User: The target is a porphobilinogen deaminase C-terminal domain-containing protein from Streptomyces, and the binder is an antibody Fv.

Starting design: VH: QVQLQQPGAEVVKPGASVRLSCKASGYDFAFSPMNWVKQRPGQGLEWIGNIAPGYYLLNHNEKFKSKATLTADTSSSTAYMQLSSLTSDDSAVYYCARADIVERDEDYWGQGTTLTVSS VL: DVQMTQSPASLSVSVGETVTITCRASENINNNLAWYQQKQGKSPQLLVYAASNLEAGVPSRFSGSGSGTQYSLKINSLQSEDFGSYYCQHYTIRSSTFGSGTKLEIK

Target: MGDTAVDAHVRAERALLAELHGGCSVPVGAYAQTRPDGSLSLFAQVTSLDGAWRIEGTLSGPMGEPEKLGAALAAELIDQGARSILDAIRGESAVSR

Co-folded model of the target and the binder:
């Protein structure tokens, strides 16, 4: 039915974006690919709107665990400060909640 | 329940090698980095390196790259650290420690192996 | 490579006093800083993660603060069980650096 590798790529990319809580218009790129040894590689970056600050990373894992890979890479980007970039973009200063 | 089991003590001669073990249970062993930490008597903590076989991760503190070789056996959930060319400076307590990548508050330490390098 | 400078190296204080221990990182570490307590002969125990989050079961008299390159652990109203060694740690999935430690002794 579908290509198992393509399905894993999409699942890894989606899991990363979900963990970062990337909603509307956030400058998060994610790109999964299959390595020559058959493992899954995920690259991602978070860039400030003015382009002045960029955080990026790469992590690899088995093809059968794409969601773990996505979540783990998102956590690494957050550790590098990705949450601050994303919060600034979303303007989360409102108190209406 | 997360547990990290280490042998209590090892005594070895200078110039030899030793392989220290850390048997893990209660978590997804391959997808959490296992860290190794050295503490000499009366001294602070030094990070040696880590391994997460599920992420193809193997990292070393530069100071320990030629001293320590980290491996893992996922079928037995056991991490290993081989220390080579032992000297008295290698006499220390060696801890294994696991921290979850996503849940940063999940932190567990073995009880440590006391390595004595003596003639 | 991130270097951690921890101070003071030791403190001699009385029960009931307030203690502050500091760590300075050689670069911004984005709050990826933990604090550990180590009792003599025991493994280190996590107190604070992500600079300011108190680990479950740790008494509320402990608190962490700071950002960027400057971080602190504060112990209010010191208790007898708080004596021991304290370490800060910068951590990532790929590396870790401990501070040199602070020995907290009873006066």
């Amino acid at each position: 039915m579908g290509d198992t590798a393509v399905d894993a790529h999409v699942r890894a990319e989606r899991a990363l974006l979900a963990e970062l809580h990337g909603g509307c218009s956030v400058p998060v790129g994610a790109y999964a690919q299959t390595r020559p040894d058959g493992s899954l590689s995920l690259f991602a970056q978070v860039t400030s709107l003015d382009g002045a600050w960029r955080i990026e990373g790469t992590l690899s894992g088995p093809m059968g665990e794409p969601e773990k890979l996505g979540a783990a890479l998102a956590a690494e980007l957050i550790d590098q400060g990705a949450r601050s970039i994303l919060d600034a973009i979303r303007g989360e200063s409102a108190v209406s909640r | 329940q997360v547990q990290l089991q280490q042998p209590g003590a090892e005594v070895v001669k200078p110039g030899a090698s030793v392989r220290l073990s850390c048997k893990a249970s209660g978590y997804d062993f391959a997808f959490s980095p296992m860290n190794w930490v050295k503490q000499r008597p009366g001294q602070g903590l030094e990070w040696i390196g880590n391994i997460a076989p599920g992420y193809y991760l193997l990292n070393h503190n530069e100071k320990f790259k030629s001293k320590a070789t980290l491996t893992a056996d996922t079928s037995s959930s056991t991490a290993y650290m081989q220390l080579s060319s032992l000297t008295s400076d290698d006499s220390a307590v060696y801890y294994c420690a696991r921290a979850d990548i996503v849940e940063r508050d999940e932190d567990y330490w073995g009880q440590g192996t006391t390595l004595t390098v003596s003639s | 490579d991130v270097q951690m400078t921890q101070s003071p190296a030791s403190l001699s204080v009385s029960v009931g006093e307030t203690v502050t221990i500091t760590c300075r990182a050689s670069e911004n570490i984005n709050n990826n800083l933990a604090w550990y307590q180590q009792k003599q002969g025991k493994s280190p125990q996590l107190l604070v993660y992500a600079a300011s989050n108190l680990e479950a079961g740790v008494p509320s008299r402990f608190s962490g603060s700071g950002s960027g390159t400057q971080y602190s652990l504060k112990i209010n109203s010191l208790q007898s069980e708080d004596f021991g060694s304290y370490y800060c740690q910068h951590y990532t999935i790929r590396s870790s650096t401990f501070g040199s430690g602070t020995k907290l002794e009873i006066k």

How does this design sit on the target?

Model: All structures and outcomes here are computed by a model, and none has been tested experimentally. H: and L: mark the binder's heavy and light chains, each numbered sequentially; unprefixed residues are the target's.

H:Tyr55 rests on a hydrophobic patch of Leu59, Leu69 and Ala72, with H:Leu57 and H:Ile101 also touching it. Nearby, H:Phe31 covers Pro62, Glu65 and Lys68. Salt bridges join H:Asp28 to Lys68, H:Arg104 to Asp79 and L:Arg94 to Glu76, while L:Asn30 and L:Asn32 meet the helix end around Asp79 and Gln80.

User: What happens in the first round, with H:Ile101→Leu and L:Arg94→Glu?

Model: The pair scores far below the start, which remains the working design. H:Ile101 touched Ala72, and L:Arg94 held Glu76 and the Thr58 backbone, but the variant cannot be placed reliably. Repulsion between the new glutamate and Glu76 is plausible, though the leucine may contribute.

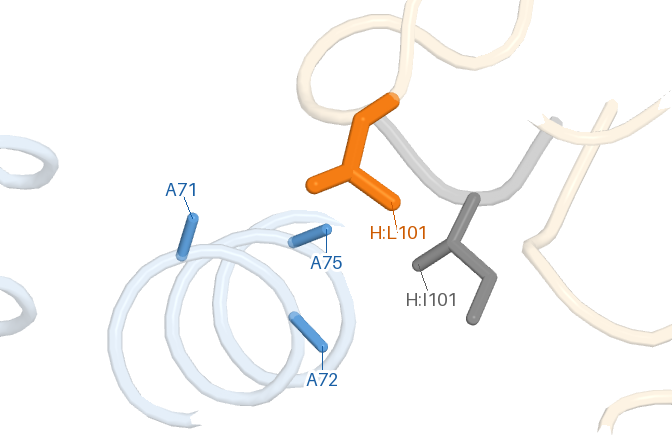
H:Ile101→Leu near Ala71, Ala72 and Ala75, with the old side chain gray, the new one orange and target residues blue. Each close-up shows one of several predicted models, with close polar atoms joined by dashes; some don't hold up in repeat predictions, and the text doesn't count them.

User: And H:Gly54→Ala with H:Tyr55→Phe?

Model: That is a predicted gain, and both enter the working design. H:Ala54, like the glycine, only grazes Ser60, Gly61 and Pro62. H:Phe55 keeps the hydrophobic contacts and trades a hydrogen bond to the Lys68 backbone for packing against that residue. A nonpolar ring may suit this patch, or alanine may steady the loop.

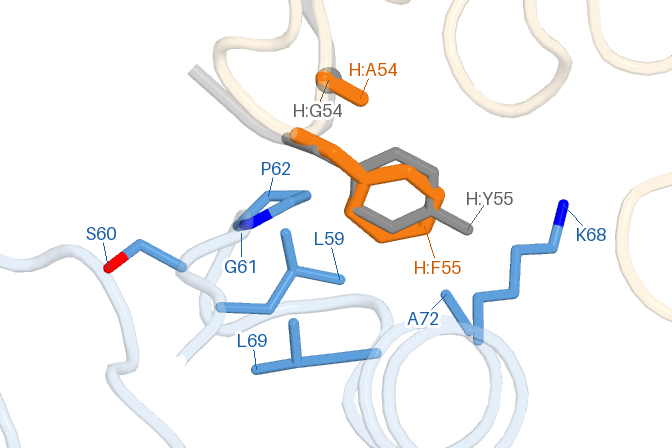
H:Gly54→Ala and H:Tyr55→Phe beside Leu59, Pro62, Lys68, Leu69 and Ala72.

User: What about H:Phe55→His with L:Arg94→Lys?

Model: This variant is far less likely to bind, by the model, and has no dependable placement. Histidine brings polarity to the leucine patch, and the shorter lysine may pair less well with Glu76. Either could be responsible.

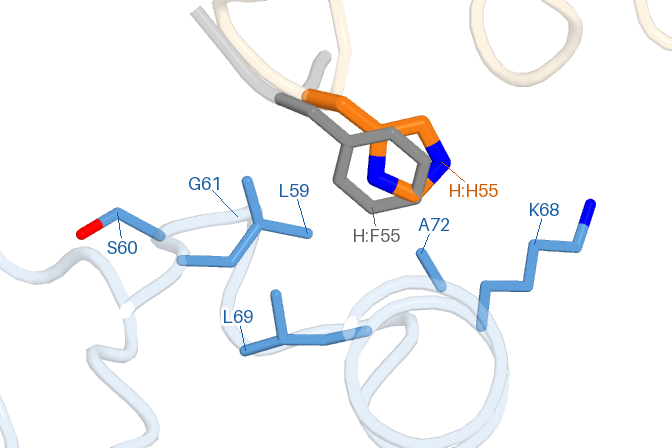
H:Phe55→His, overlaid on the earlier design's pose, near Leu59, Leu69 and Ala72.

User: What does L:Arg94→Thr do alone?

Model: It brings a large predicted loss. Arginine both lay against Glu76 and formed a salt bridge with it, and without it the model settles on no clear arrangement. Short, neutral threonine presumably lacks the reach and charge needed here.

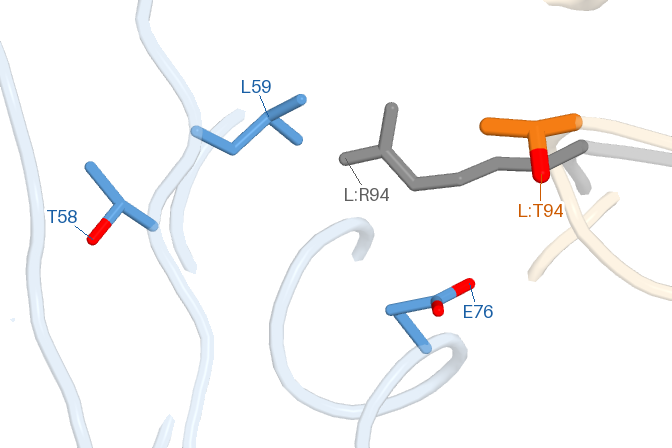
L:Arg94→Thr with Thr58, Leu59 and Glu76.

User: How do H:Phe55→Tyr and L:Asn32→Arg fare?

Model: They score about level with the working design, so neither is kept. Tyrosine retains the hydrophobic patch but loses the packing against Lys68. Where L:Asn32 hydrogen-bonded to Asp79, arginine forms a salt bridge, touches Ile78 and bonds to the Ala75 backbone. L:Ile93 also picks up Ala75. The replacements may offset each other, or both may matter little.

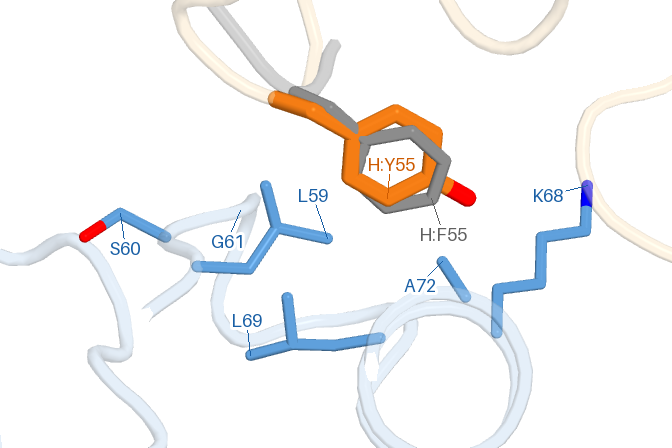
H:Phe55→Tyr among Leu59, Lys68, Leu69 and Ala72.

User: And L:Ile93→His with L:Arg94→Asn?

Model: Together they are predicted to diminish binding sharply. Histidine keeps contact with Glu76 while losing the hydrogen bond from its own backbone to Asp79. Asparagine makes no lasting target contact, so the missing Glu76 salt bridge is again a likely factor.

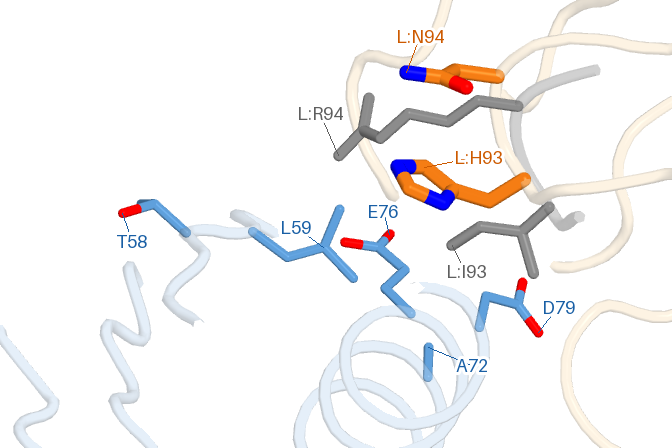
L:Ile93→His and L:Arg94→Asn near Thr58, Glu76 and Asp79.

User: What comes of H:Phe31→Asn and H:Leu57→Phe?

Model: A large predicted loss follows, with no trustworthy structure. Asparagine probably cannot cover Pro62, Glu65 and Lys68 as the ring did, and a bulkier H:Phe57 might crowd Leu59. This round cannot separate those effects.

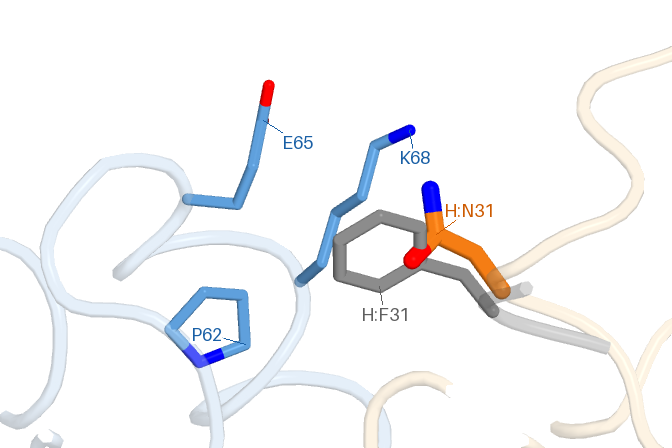
H:Phe31→Asn, overlaid on the earlier design's pose, beside Pro62, Glu65 and Lys68.

User: What about H:Asp28→Thr with H:Phe55→Leu?

Model: The variant scores far below the working design. Threonine touches Lys68 but cannot form the salt bridge. Leucine reaches only Ala72, giving up Leu59, Lys68 and Leu69. A new contact between H:Ile101 and Ala75 apparently does not compensate.

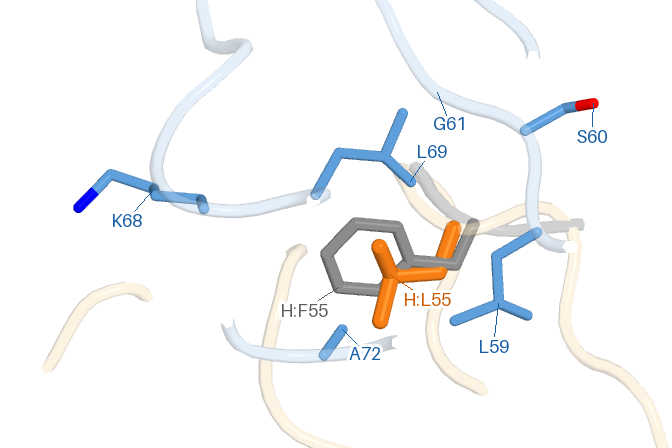
H:Phe55→Leu with Leu59, Lys68, Leu69 and Ala72.

User: What do H:Phe55→Gln and H:Ile101→Tyr do?

Model: They make the design far less likely to bind, by the model, and its position becomes uncertain. Polar glutamine may cover Leu59 and Leu69 poorly, while tyrosine may be too large for the space beside Ala72.

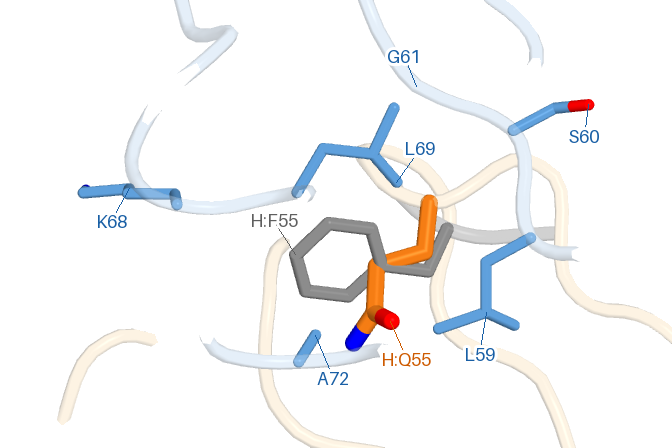
H:Phe55→Gln near Leu59, Leu69 and Ala72.

User: And H:Phe55→Leu by itself?

Model: It is a predicted loss, though a smaller one than with H:Asp28→Thr alongside. Leucine again touches only Ala72, suggesting that hydrophobicity without the ring's breadth is insufficient. Elsewhere, H:Asp28 gains packing against Lys68 and L:Asn32 loses its packing against Asp79. The steeper drop in that earlier pairing suggests that the H:Asp28 salt bridge also helps.

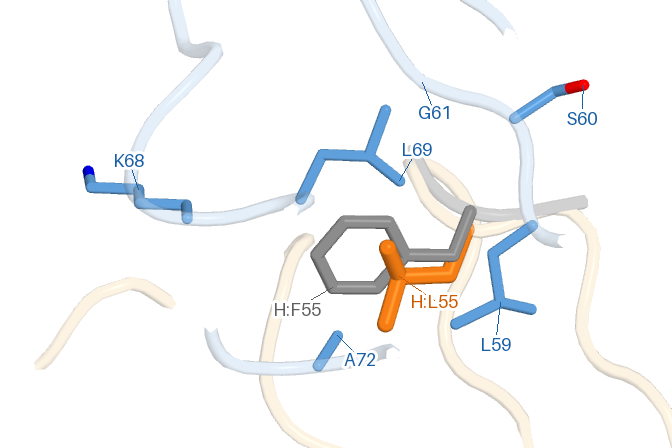
H:Phe55→Leu beside Leu59, Lys68, Leu69 and Ala72.

User: How about H:Leu57→Arg with L:Asn32→Arg?

Model: This pair scores far below the working design and cannot be placed with confidence. Since L:Arg32 was tolerated in an earlier pairing, suspicion falls on H:Arg57, which puts a charge where leucine met the nonpolar Leu59.

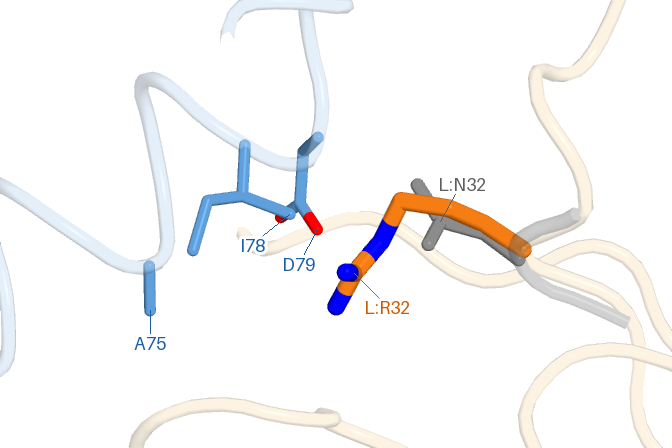
L:Asn32→Arg, overlaid on the earlier design's pose, near Ala75, Ile78 and Asp79.

User: And H:Asp28→Trp with L:Asn32→Ser?

Model: The predicted loss is large. Tryptophan lies against Glu65 and Lys68 but gives up the salt bridge. Serine preserves the Asp79 contacts and bonds to its backbone too, so the change at H:Asp28 seems the likelier cause.

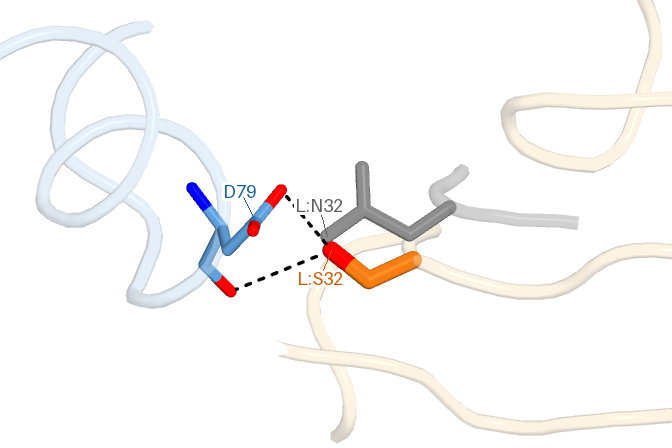
L:Asn32→Ser beside Asp79.

User: What happens with H:Phe55→Leu and L:Ile93→Lys?

Model: They are predicted to diminish binding greatly, and no reliable complex emerges. Leucine alone costs less, so lysine probably adds harm, perhaps by disturbing the fit that isoleucine had at Glu76 and Asp79, despite their attractive charge.

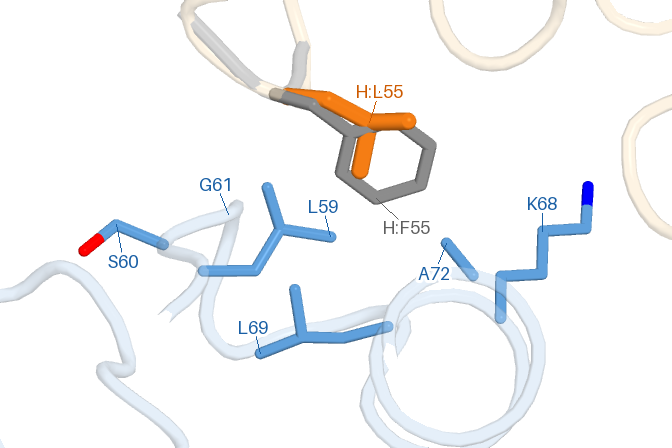
H:Phe55→Leu facing Leu59, Leu69 and Ala72.

User: What does L:Asn30→Phe do?

Model: It is predicted to boost binding and joins the working design. Asparagine touched Gly81 and hydrogen-bonded to the Asp79 backbone. Phenylalanine instead spreads across Trp53, Gln80 and Gly81, and that aromatic packing plausibly outweighs the lost bond. L:Ile93 also gains Ala75, while L:Asn32 stops packing against Asp79.

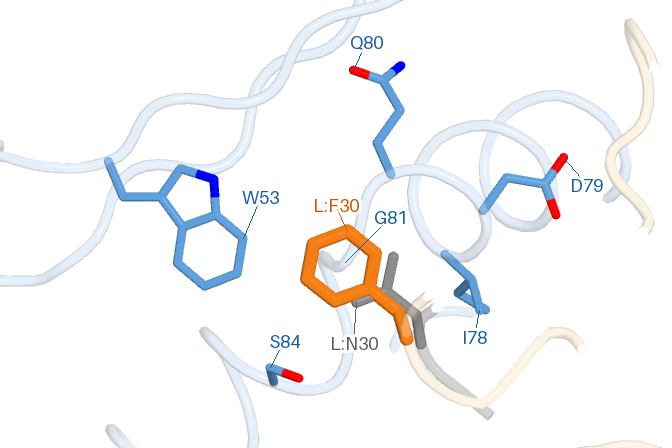
L:Asn30→Phe with Trp53, Asp79, Gln80 and Gly81.

User: And H:Pro33→Leu with L:Thr92→Lys?

Model: The pair scores above the working design, and both are kept. Neither H:Pro33 nor its replacement steadily contacts the target, and lysine rests against Asp79 as threonine did, without a salt bridge. H:Tyr56 gains contact with Gly61, and a hydrogen bond from L:Asn32 shifts from the backbone of Asp79 to that of Ile78. These small changes do not clearly explain the gain.

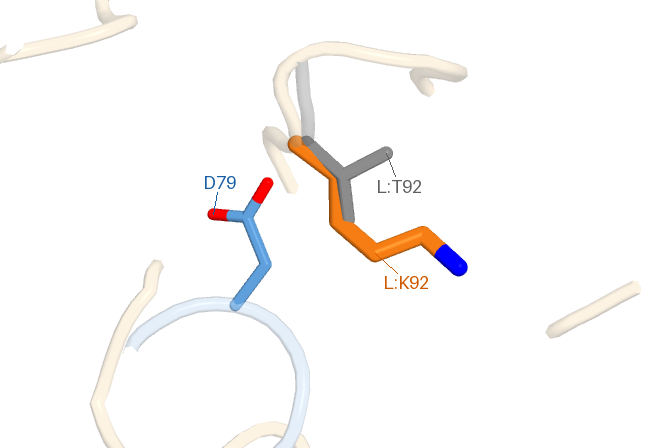
L:Thr92→Lys beside Asp79.

User: Which design is best overall?

Model: It carries H:Pro33→Leu, H:Gly54→Ala, H:Tyr55→Phe, L:Asn30→Phe and L:Thr92→Lys, and scores far above the start, with a confidently predicted interface.

Final design: VH: QVQLQQPGAEVVKPGASVRLSCKASGYDFAFSLMNWVKQRPGQGLEWIGNIAPAFYLLNHNEKFKSKATLTADTSSSTAYMQLSSLTSDDSAVYYCARADIVERDEDYWGQGTTLTVSS VL: DVQMTQSPASLSVSVGETVTITCRASENIFNNLAWYQQKQGKSPQLLVYAASNLEAGVPSRFSGSGSGTQYSLKINSLQSEDFGSYYCQHYKIRSSTFGSGTKLEIK

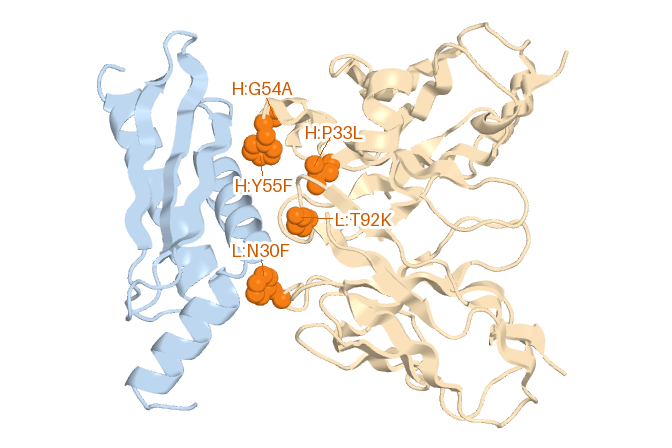
The whole final complex, with the target pale blue, the binder pale orange and side chains that differ from the start as orange spheres.

User: What does this target want from a binder?

Model: The predictions favor a broad aromatic ring, as in H:Phe55, over Leu59, Leu69 and Ala72, and another, L:Phe30, against Trp53. Nonpolar H:Phe31, H:Leu57, H:Ile101 and L:Ile93 appear worth keeping, although each was replaced only alongside another residue. Around them, the predictions favor matched charges: L:Arg94 with Glu76 most clearly, and H:Asp28 with Lys68. The H:Arg104 bridge to Asp79 persists but is untested.

The predictions disfavor replacing L:Arg94, swapping the H:Phe55 ring for a smaller side chain and, more tentatively, neutralizing H:Asp28 or putting charges at H:Leu57 or L:Ile93.